# Substitutions in an antibody Fv against ribosome-binding factor A

The target is bacterial ribosome-binding factor A.

Target sequence: MSKNLPYSRGDRIADEIYMMINESLVMRIADPRLVNVRITRVRMTKDLRIAYVYFHMYDTNDELKLSAASGLESAKGFLKREIGSALALKFVPDLKFFFDESIELCEKIDALSGGR

Starting Fv, numbered sequentially along each chain: VH: QVQLQQSDAELVKPGASVKISCKASGYTFTKGYMHWAKQKPEQGLEWIGYIYPGSGNTKYNEKFKGKATLTADKSSSTAYMQLNSLTSEDSAVYFCKRVPKDHWGQGTTLTVSS VL: DIQMTQSPASLSVSVGETVTITCRASENIYSLLAWYQQKQGKSPQLLVYAADKLEDGVPSRFSGSGSGTQYSLKINSLQSEDFGSYYCQHELVYPPTFGGGTRLEIK

Modelled complex:
Amino acid sequence: MSKNLPYSRGDRIADEIYMMINESLVMRIADPRLVNVRITRVRMTKDLRIAYVYFHMYDTNDELKLSAASGLESAKGFLKREIGSALALKFVPDLKFFFDESIELCEKIDALSGGR
Amino acid sequence: QVQLQQSDAELVKPGASVKISCKASGYTFTKGYMHWAKQKPEQGLEWIGYIYPGSGNTKYNEKFKGKATLTADKSSSTAYMQLNSLTSEDSAVYFCKRVPKDHWGQGTTLTVSS
Amino acid sequence: DIQMTQSPASLSVSVGETVTITCRASENIYSLLAWYQQKQGKSPQLLVYAADKLEDGVPSRFSGSGSGTQYSLKINSLQSEDFGSYYCQHELVYPPTFGGGTRLEIK
Repeated sequence: MSKNLPYSRGDRIADEIYMMINESLVMRIADPRLVNVRITRVRMTKDLRIAYVYFHMYDTNDELKLSAASGLESAKGFLKREIGSALALKFVPDLKFFFDESIELCEKIDALSGGR
Repeated sequence: QVQLQQSDAELVKPGASVKISCKASGYTFTKGYMHWAKQKPEQGLEWIGYIYPGSGNTKYNEKFKGKATLTADKSSSTAYMQLNSLTSEDSAVYFCKRVPKDHWGQGTTLTVSS
Repeated sequence: DIQMTQSPASLSVSVGETVTITCRASENIYSLLAWYQQKQGKSPQLLVYAADKLEDGVPSRFSGSGSGTQYSLKINSLQSEDFGSYYCQHELVYPPTFGGGTRLEIK
């Protein structure tokens, strides 16, 4: 048994959702709004009814962030169907999409503190 | 302004190959997808595939695998589509299209005639 | 592959009339559908994406609607510049297939 913090059932489901959505974005989804979008992390609520899905995109601005969020909302039904089928979940969580501000914050902190 | 300039119309014999070009300007060529579509007269559009010039990655409609080959030259900002083993069924207008933004080339008419 | 069935194939109408063009997908496409206009001799131009979102610069007389497998493009108060061909295309998964088109002609 690992000495690190054990994965909860929610953490395992989050990891599965993370991998599945990213695979769909790269390999399957044809929506132009999503061509440069990647999921960076997923977090489950304790009751496992909601997945908070954080996304990022290269070469972004506010218009592209809004367009990507809109595209993810449009694809939500498809992604939930894929998750339910691929993971054999009896209860498929709702997906809530957020731009991952922490990626840019971490890069900004690195530049100020060490990357000069 | 964004422009996609395609090569001139082609008249070729069956069995030949042709290479249609699509020169891009007005945006970063390596940061967008270049899609290709076929339109026969009085018929609808068919999606052929795409290339991502930044990496060279391609995806093809199964119908066009072996028929079409998509390439890109980053130094000239030009995408290419080669069509092999031409038949009269390949006679069509071919378009390049930028993605995610909706910019189309003017079309290249290909006529395959004996 | 997802098949897109578009109707009617052609339509004769007068300026000022309202028309509706329909598109049916062979399976649920989750409103991931685009509408294009193509004038004769020209390349297609995007009108509507995500079933009901109007592309920038497109007149408000155009509107898209639908969900699941059934979609429509509505053109209110047709103008002379609206005549041409119209195509739907799904944008769910590769390959993103097109409908057969609707030719809109002046009566």

All structures and changes in binding come from computation, not measurement.

## The light chain around target F78

The first mutant combines light Y30F and L32N. In the starting design, the initial reference, light Y30 rests against target G77 and F78, and light L32 against target S74 and A75. Computationally, the mutant binds comparably to the reference, which is retained. Light F30 keeps both contacts and adds target R81, while light N32 only grazes target D31, R33 and S74. A salt bridge forms between light E27 and target R81, and another disappears between heavy K101 and target E63, so gains and losses may cancel.

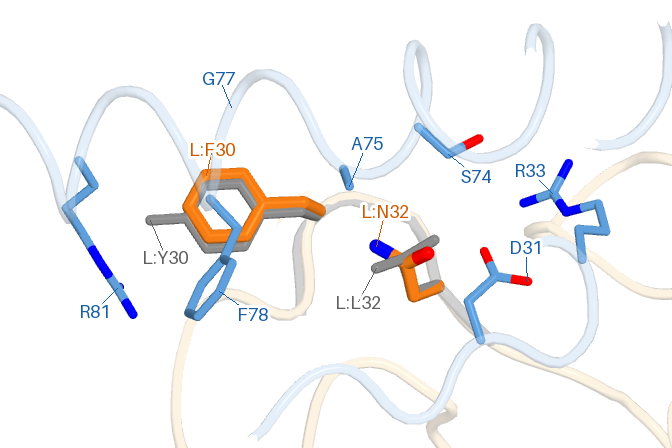
Light Y30F and L32N near target D31, R33, S74, A75, G77, F78 and R81, with old side chains gray, new ones orange and target residues blue. In every panel, a dashed line is a polar contact in that particular model; the discussion ignores those that don't recur across predictions.

Light Y30W enlarges the ring lying on target G77 and F78. When it is introduced, we see looser predicted binding. Tryptophan keeps both contacts and reaches target R81, so the contacts do not explain the loss.

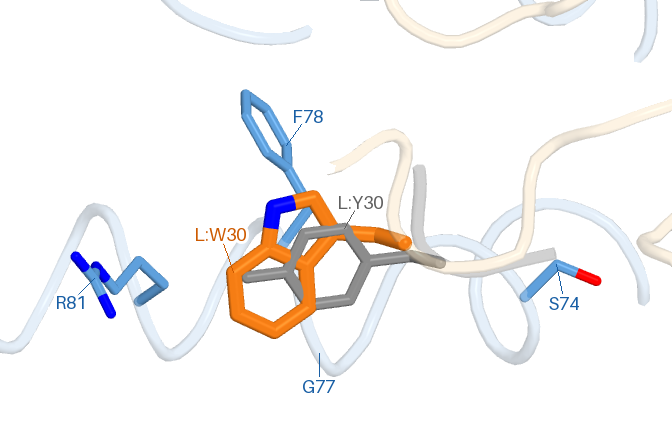
Light Y30W beside target G77, F78 and R81.

Light V93I adds a carbon to a side chain touching target R28 and F78. Prediction places this mutant above the reference, and it becomes the new reference. Isoleucine has the same partners and probably fills the space between them more completely.

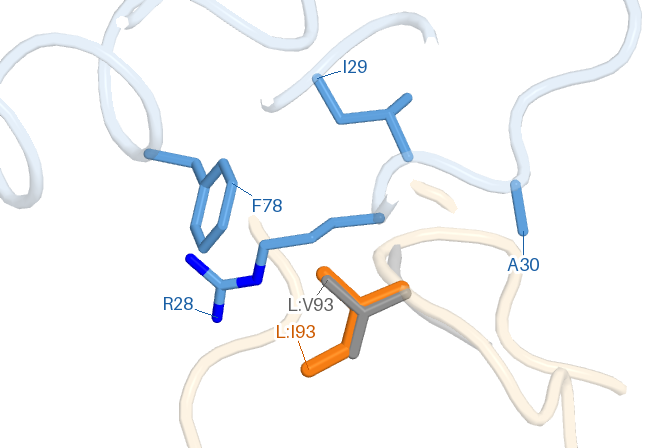
Light V93I with target R28, I29, A30 and F78.

## Heavy CDR3 at target P32 and V35

Heavy V99I makes the same exchange at a residue contacting target P32. Carrying it, the binder is expected to attach far less firmly, and the reference stands. Isoleucine still meets target P32, but neighboring heavy P100 no longer does, suggesting that the added bulk shifts the loop.

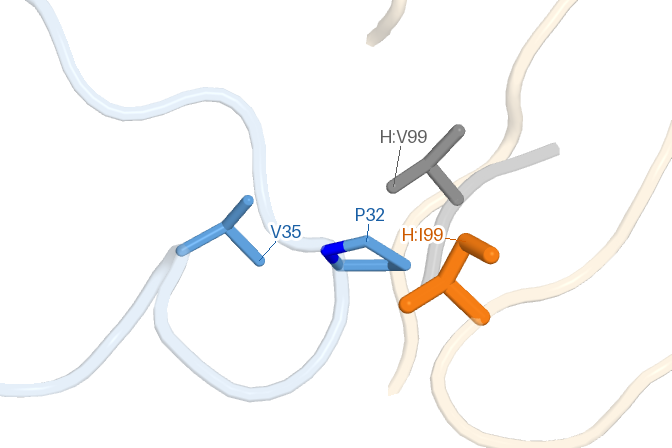
Heavy V99I near target P32 and V35.

Heavy P100R replaces a proline seated against target P32 and V35. In the model, this makes the Fv bind worse. Arginine touches target V35 and L64 and hydrogen-bonds to the V35 backbone, but leaves target P32, while light Y49 loses target R33. The new bond apparently cannot repay the lost packing and rigidity.

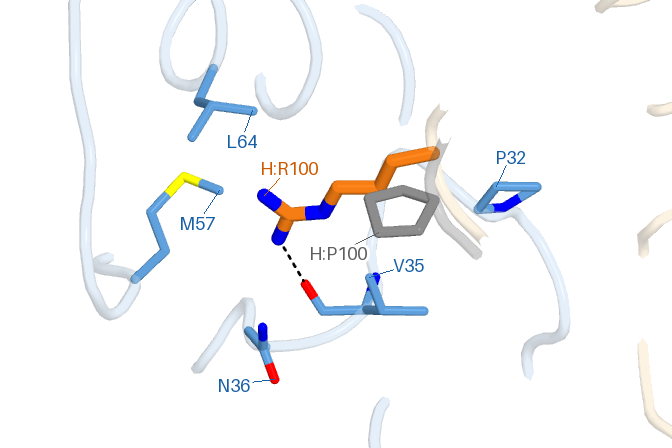
Heavy P100R among target P32, V35, N36, M57 and L64.

## The light chain along target R28 to R33

Light Y94G removes a ring that covers target R28, I29 and A30, at a position sharing a backbone hydrogen bond with R28. The predicted grip loosens sharply. No reliable pose emerges, so the new contacts are unknown, but glycine plausibly costs both packing surface and loop stiffness.

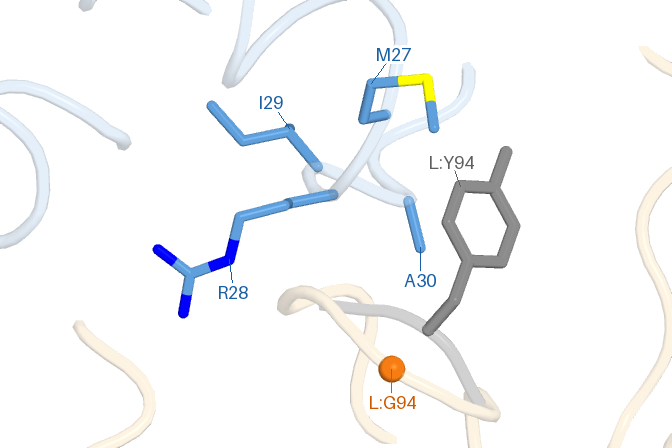
Light Y94G, superimposed on the earlier design's pose, with target M27 to A30.

Light Y49N shortens a framework residue that lies against target R33. The computed binding compares very unfavorably with the reference. Asparagine makes no lasting target contact, and the salt bridge from heavy K101 to target E63 is lost. The small amide probably cannot replace the flat surface that tyrosine offers the arginine.

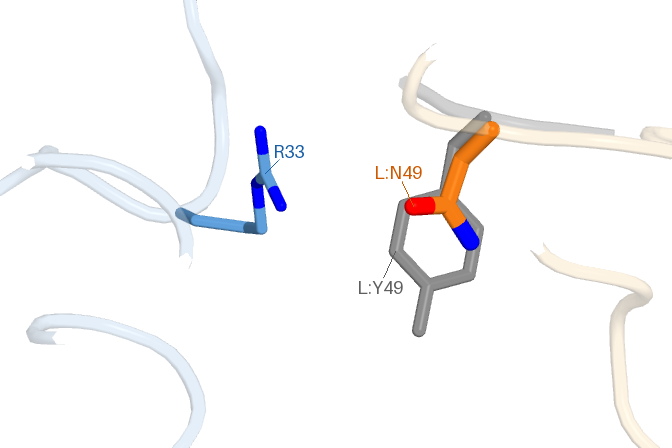
Light Y49N and target R33.

Light I93W puts a large aromatic group where isoleucine meets target R28 and F78. With this substitution, we see much looser binding in the prediction. The pose is uncertain, though the earlier gain from isoleucine suggests a site with room for one more carbon but not for an indole.

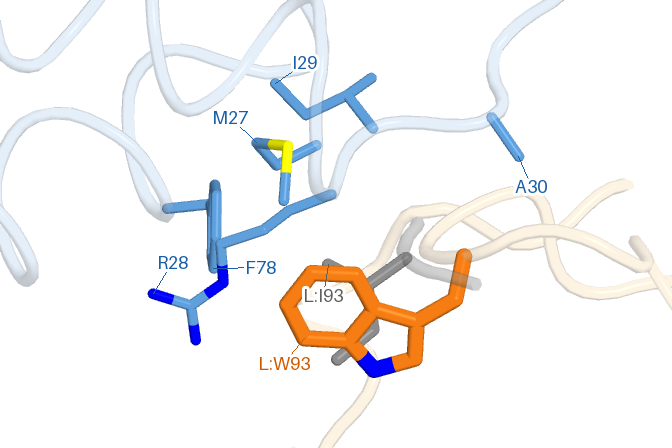
Light I93W beside target M27 to A30 and F78.

Light Y94R exchanges the ring over target R28, I29 and A30 for a flexible, charged chain. The calculation ranks it far below the reference, with no dependable pose. Repulsion from target R28 may contribute, but lost aromatic packing would account for both this result and that of glycine.

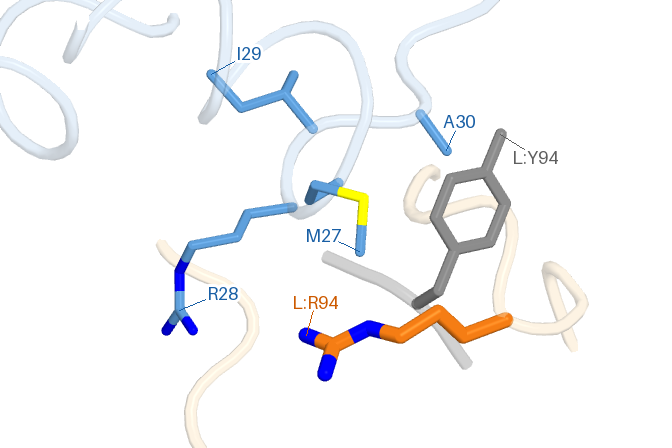
Light Y94R alongside target M27 to A30.

Light Y49F and A50S come together, removing the hydroxyl from the ring on target R33 and adding one to a residue that skims target R33 and S74. This binder is predicted to attach much less firmly. Light F49 has no stable contact, light S50 only brushes target R33, and heavy K101 loses its bridge to target E63. The tyrosine hydroxyl may matter, but the two effects cannot be separated.

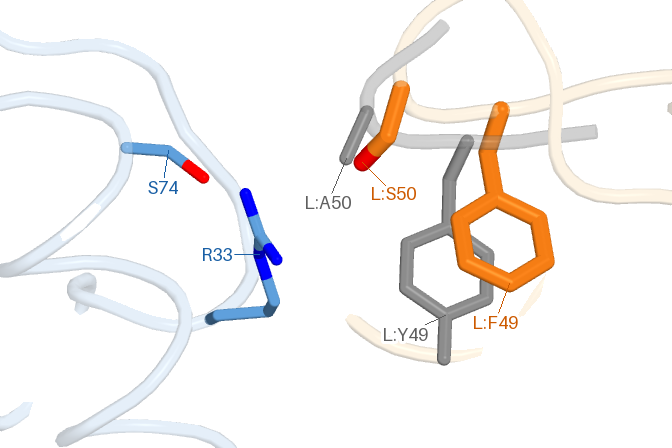
Light Y49F and A50S near target R33 and S74.

Light Y49W offers target R33 a broader ring than the tyrosine it normally touches. The substitution makes modelled binding far worse. Tryptophan keeps that contact and light L32 gains target A75, but heavy P100 loses target P32. An aromatic ring alone seems insufficient, and tyrosine's particular shape may help seat the target loop.

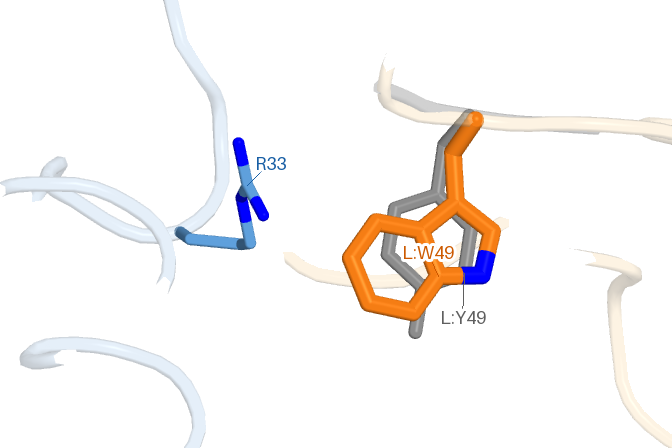
Light Y49W and target R33.

## Both chains around target D31 to V35

Heavy V99I is next paired with light E91Q. Both original residues touch target P32, and light E91 also forms a backbone hydrogen bond with target D31 while holding its negative charge near that aspartate. The computed grip tightens, and both substitutions join light I93 in the reference. Light Q91 preserves the bond and the packing, and heavy I99 now touches target V35 as well as P32. Because heavy V99I alone fares far worse on the same background, light E91Q makes the difference, probably by relieving charge repulsion. Whether the isoleucine adds anything to glutamine alone is untested.

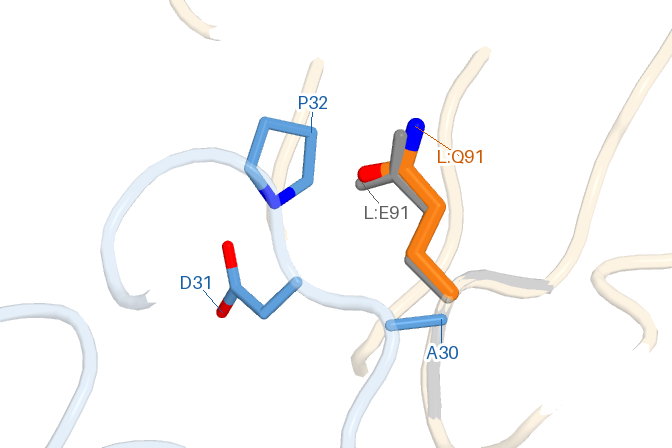
Light E91Q with target A30, D31 and P32.

Heavy Y50W enlarges a CDR2 residue that has no consistent target contact. Computationally, the mutant binds much less favorably than the reference. Tryptophan only grazes target V35, and light L32 gains target A75, changes that leave the large loss unexplained.

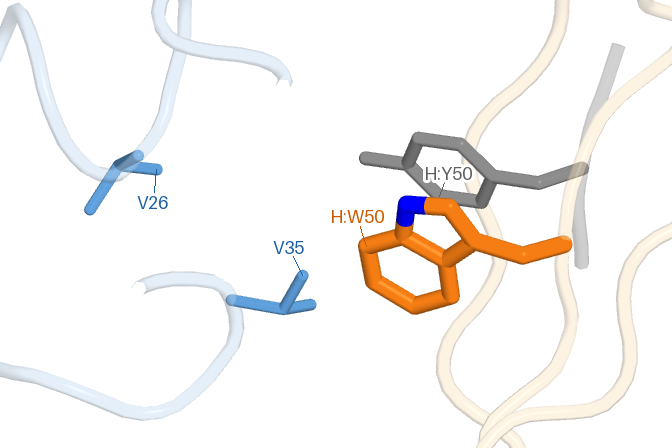
Heavy Y50W near target V26 and V35.

## Light CDR1 and CDR3

Light L32I moves the branch point of a side chain that, in the current reference, rests only on target S74. Introducing it gives tighter predicted binding, and it is carried forward. Isoleucine contacts target D31, S74 and A75, so its shape appears better suited to the junction of loop and helix.

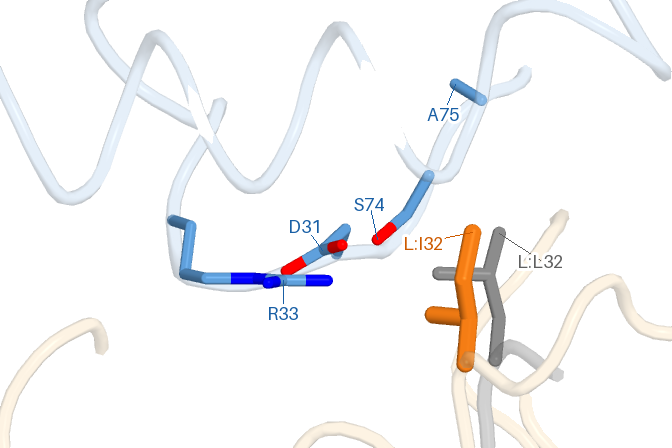
Light L32I among target D31, R33, S74 and A75.

Light P96F replaces the proline lying against target A30. Modelling places the mutant far below the reference and yields no trustworthy pose. Phenylalanine may crowd the target loop, or light CDR3 may need proline to hold its shape.

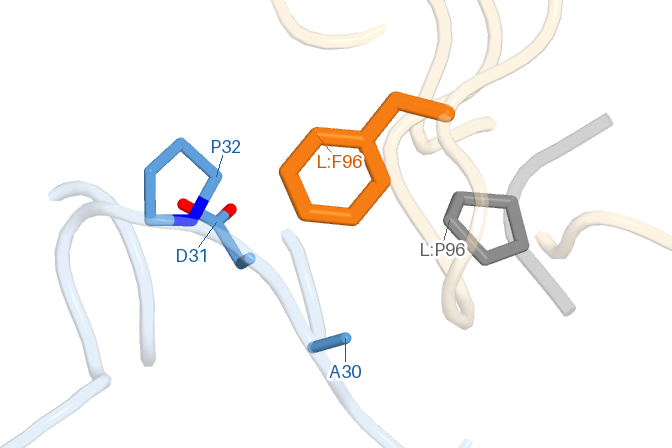
Light P96F beside target A30, D31 and P32.

Light Y30F, now on its own, removes the hydroxyl from the ring on target G77 and F78. The binder is expected to attach about as firmly as the reference, which stays unchanged. Phenylalanine keeps both contacts and adds target R81, suggesting that the hydroxyl contributes little.

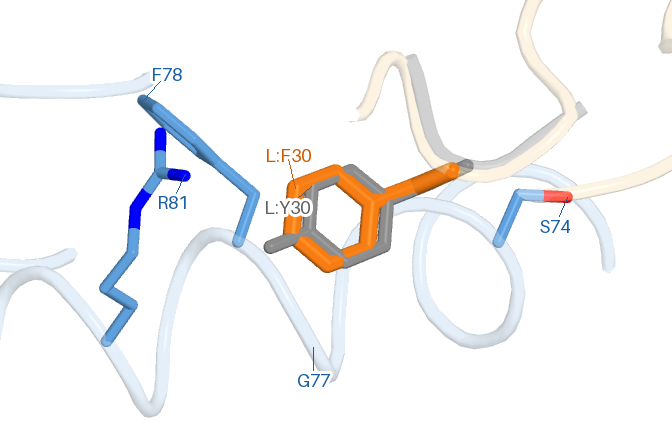
Light Y30F with target S74, G77, F78 and R81.

## The whole interface

The best design carries heavy V99I and light L32I, E91Q and V93I. It has a confidently modelled interface and is predicted to bind far better than the starting Fv.

Final sequence: VH: QVQLQQSDAELVKPGASVKISCKASGYTFTKGYMHWAKQKPEQGLEWIGYIYPGSGNTKYNEKFKGKATLTADKSSSTAYMQLNSLTSEDSAVYFCKRIPKDHWGQGTTLTVSS VL: DIQMTQSPASLSVSVGETVTITCRASENIYSILAWYQQKQGKSPQLLVYAADKLEDGVPSRFSGSGSGTQYSLKINSLQSEDFGSYYCQHQLIYPPTFGGGTRLEIK

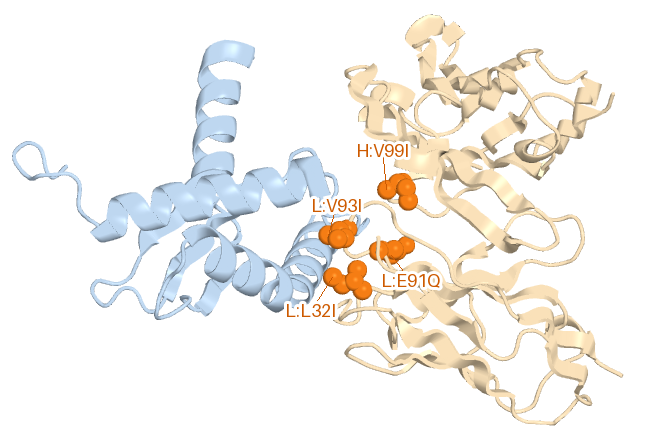
The final complex, with the target pale blue, the binder pale orange and side chains that differ from the start as orange spheres.

The predictions favor a binder that follows target R28 to V35 with backbone hydrogen bonds and closely fitted, uncharged side chains. Light Q91, L92 and Y94 bond to the backbone of target D31, A30 and R28, respectively. Light 91 favors a neutral amide over an acid, at least alongside heavy I99, which joins heavy P100 in covering target P32 and V35. Heavy K31 adds a salt bridge to target D59, and heavy K59 a hydrogen bond to the backbone of target M27.

Among the residues tried, the models prefer isoleucine at light 32 and 93, tyrosine at light 49 and 94, and proline at light 96 and heavy 100, while light 30 accepts tyrosine or phenylalanine. They disfavor negative charge beside target D31, isoleucine at heavy 99 while light E91 remains, and tryptophan at light 30, 49 or 93 or heavy 50. Small adjustments of shape and charge are predicted to suit this surface better than large additions of bulk.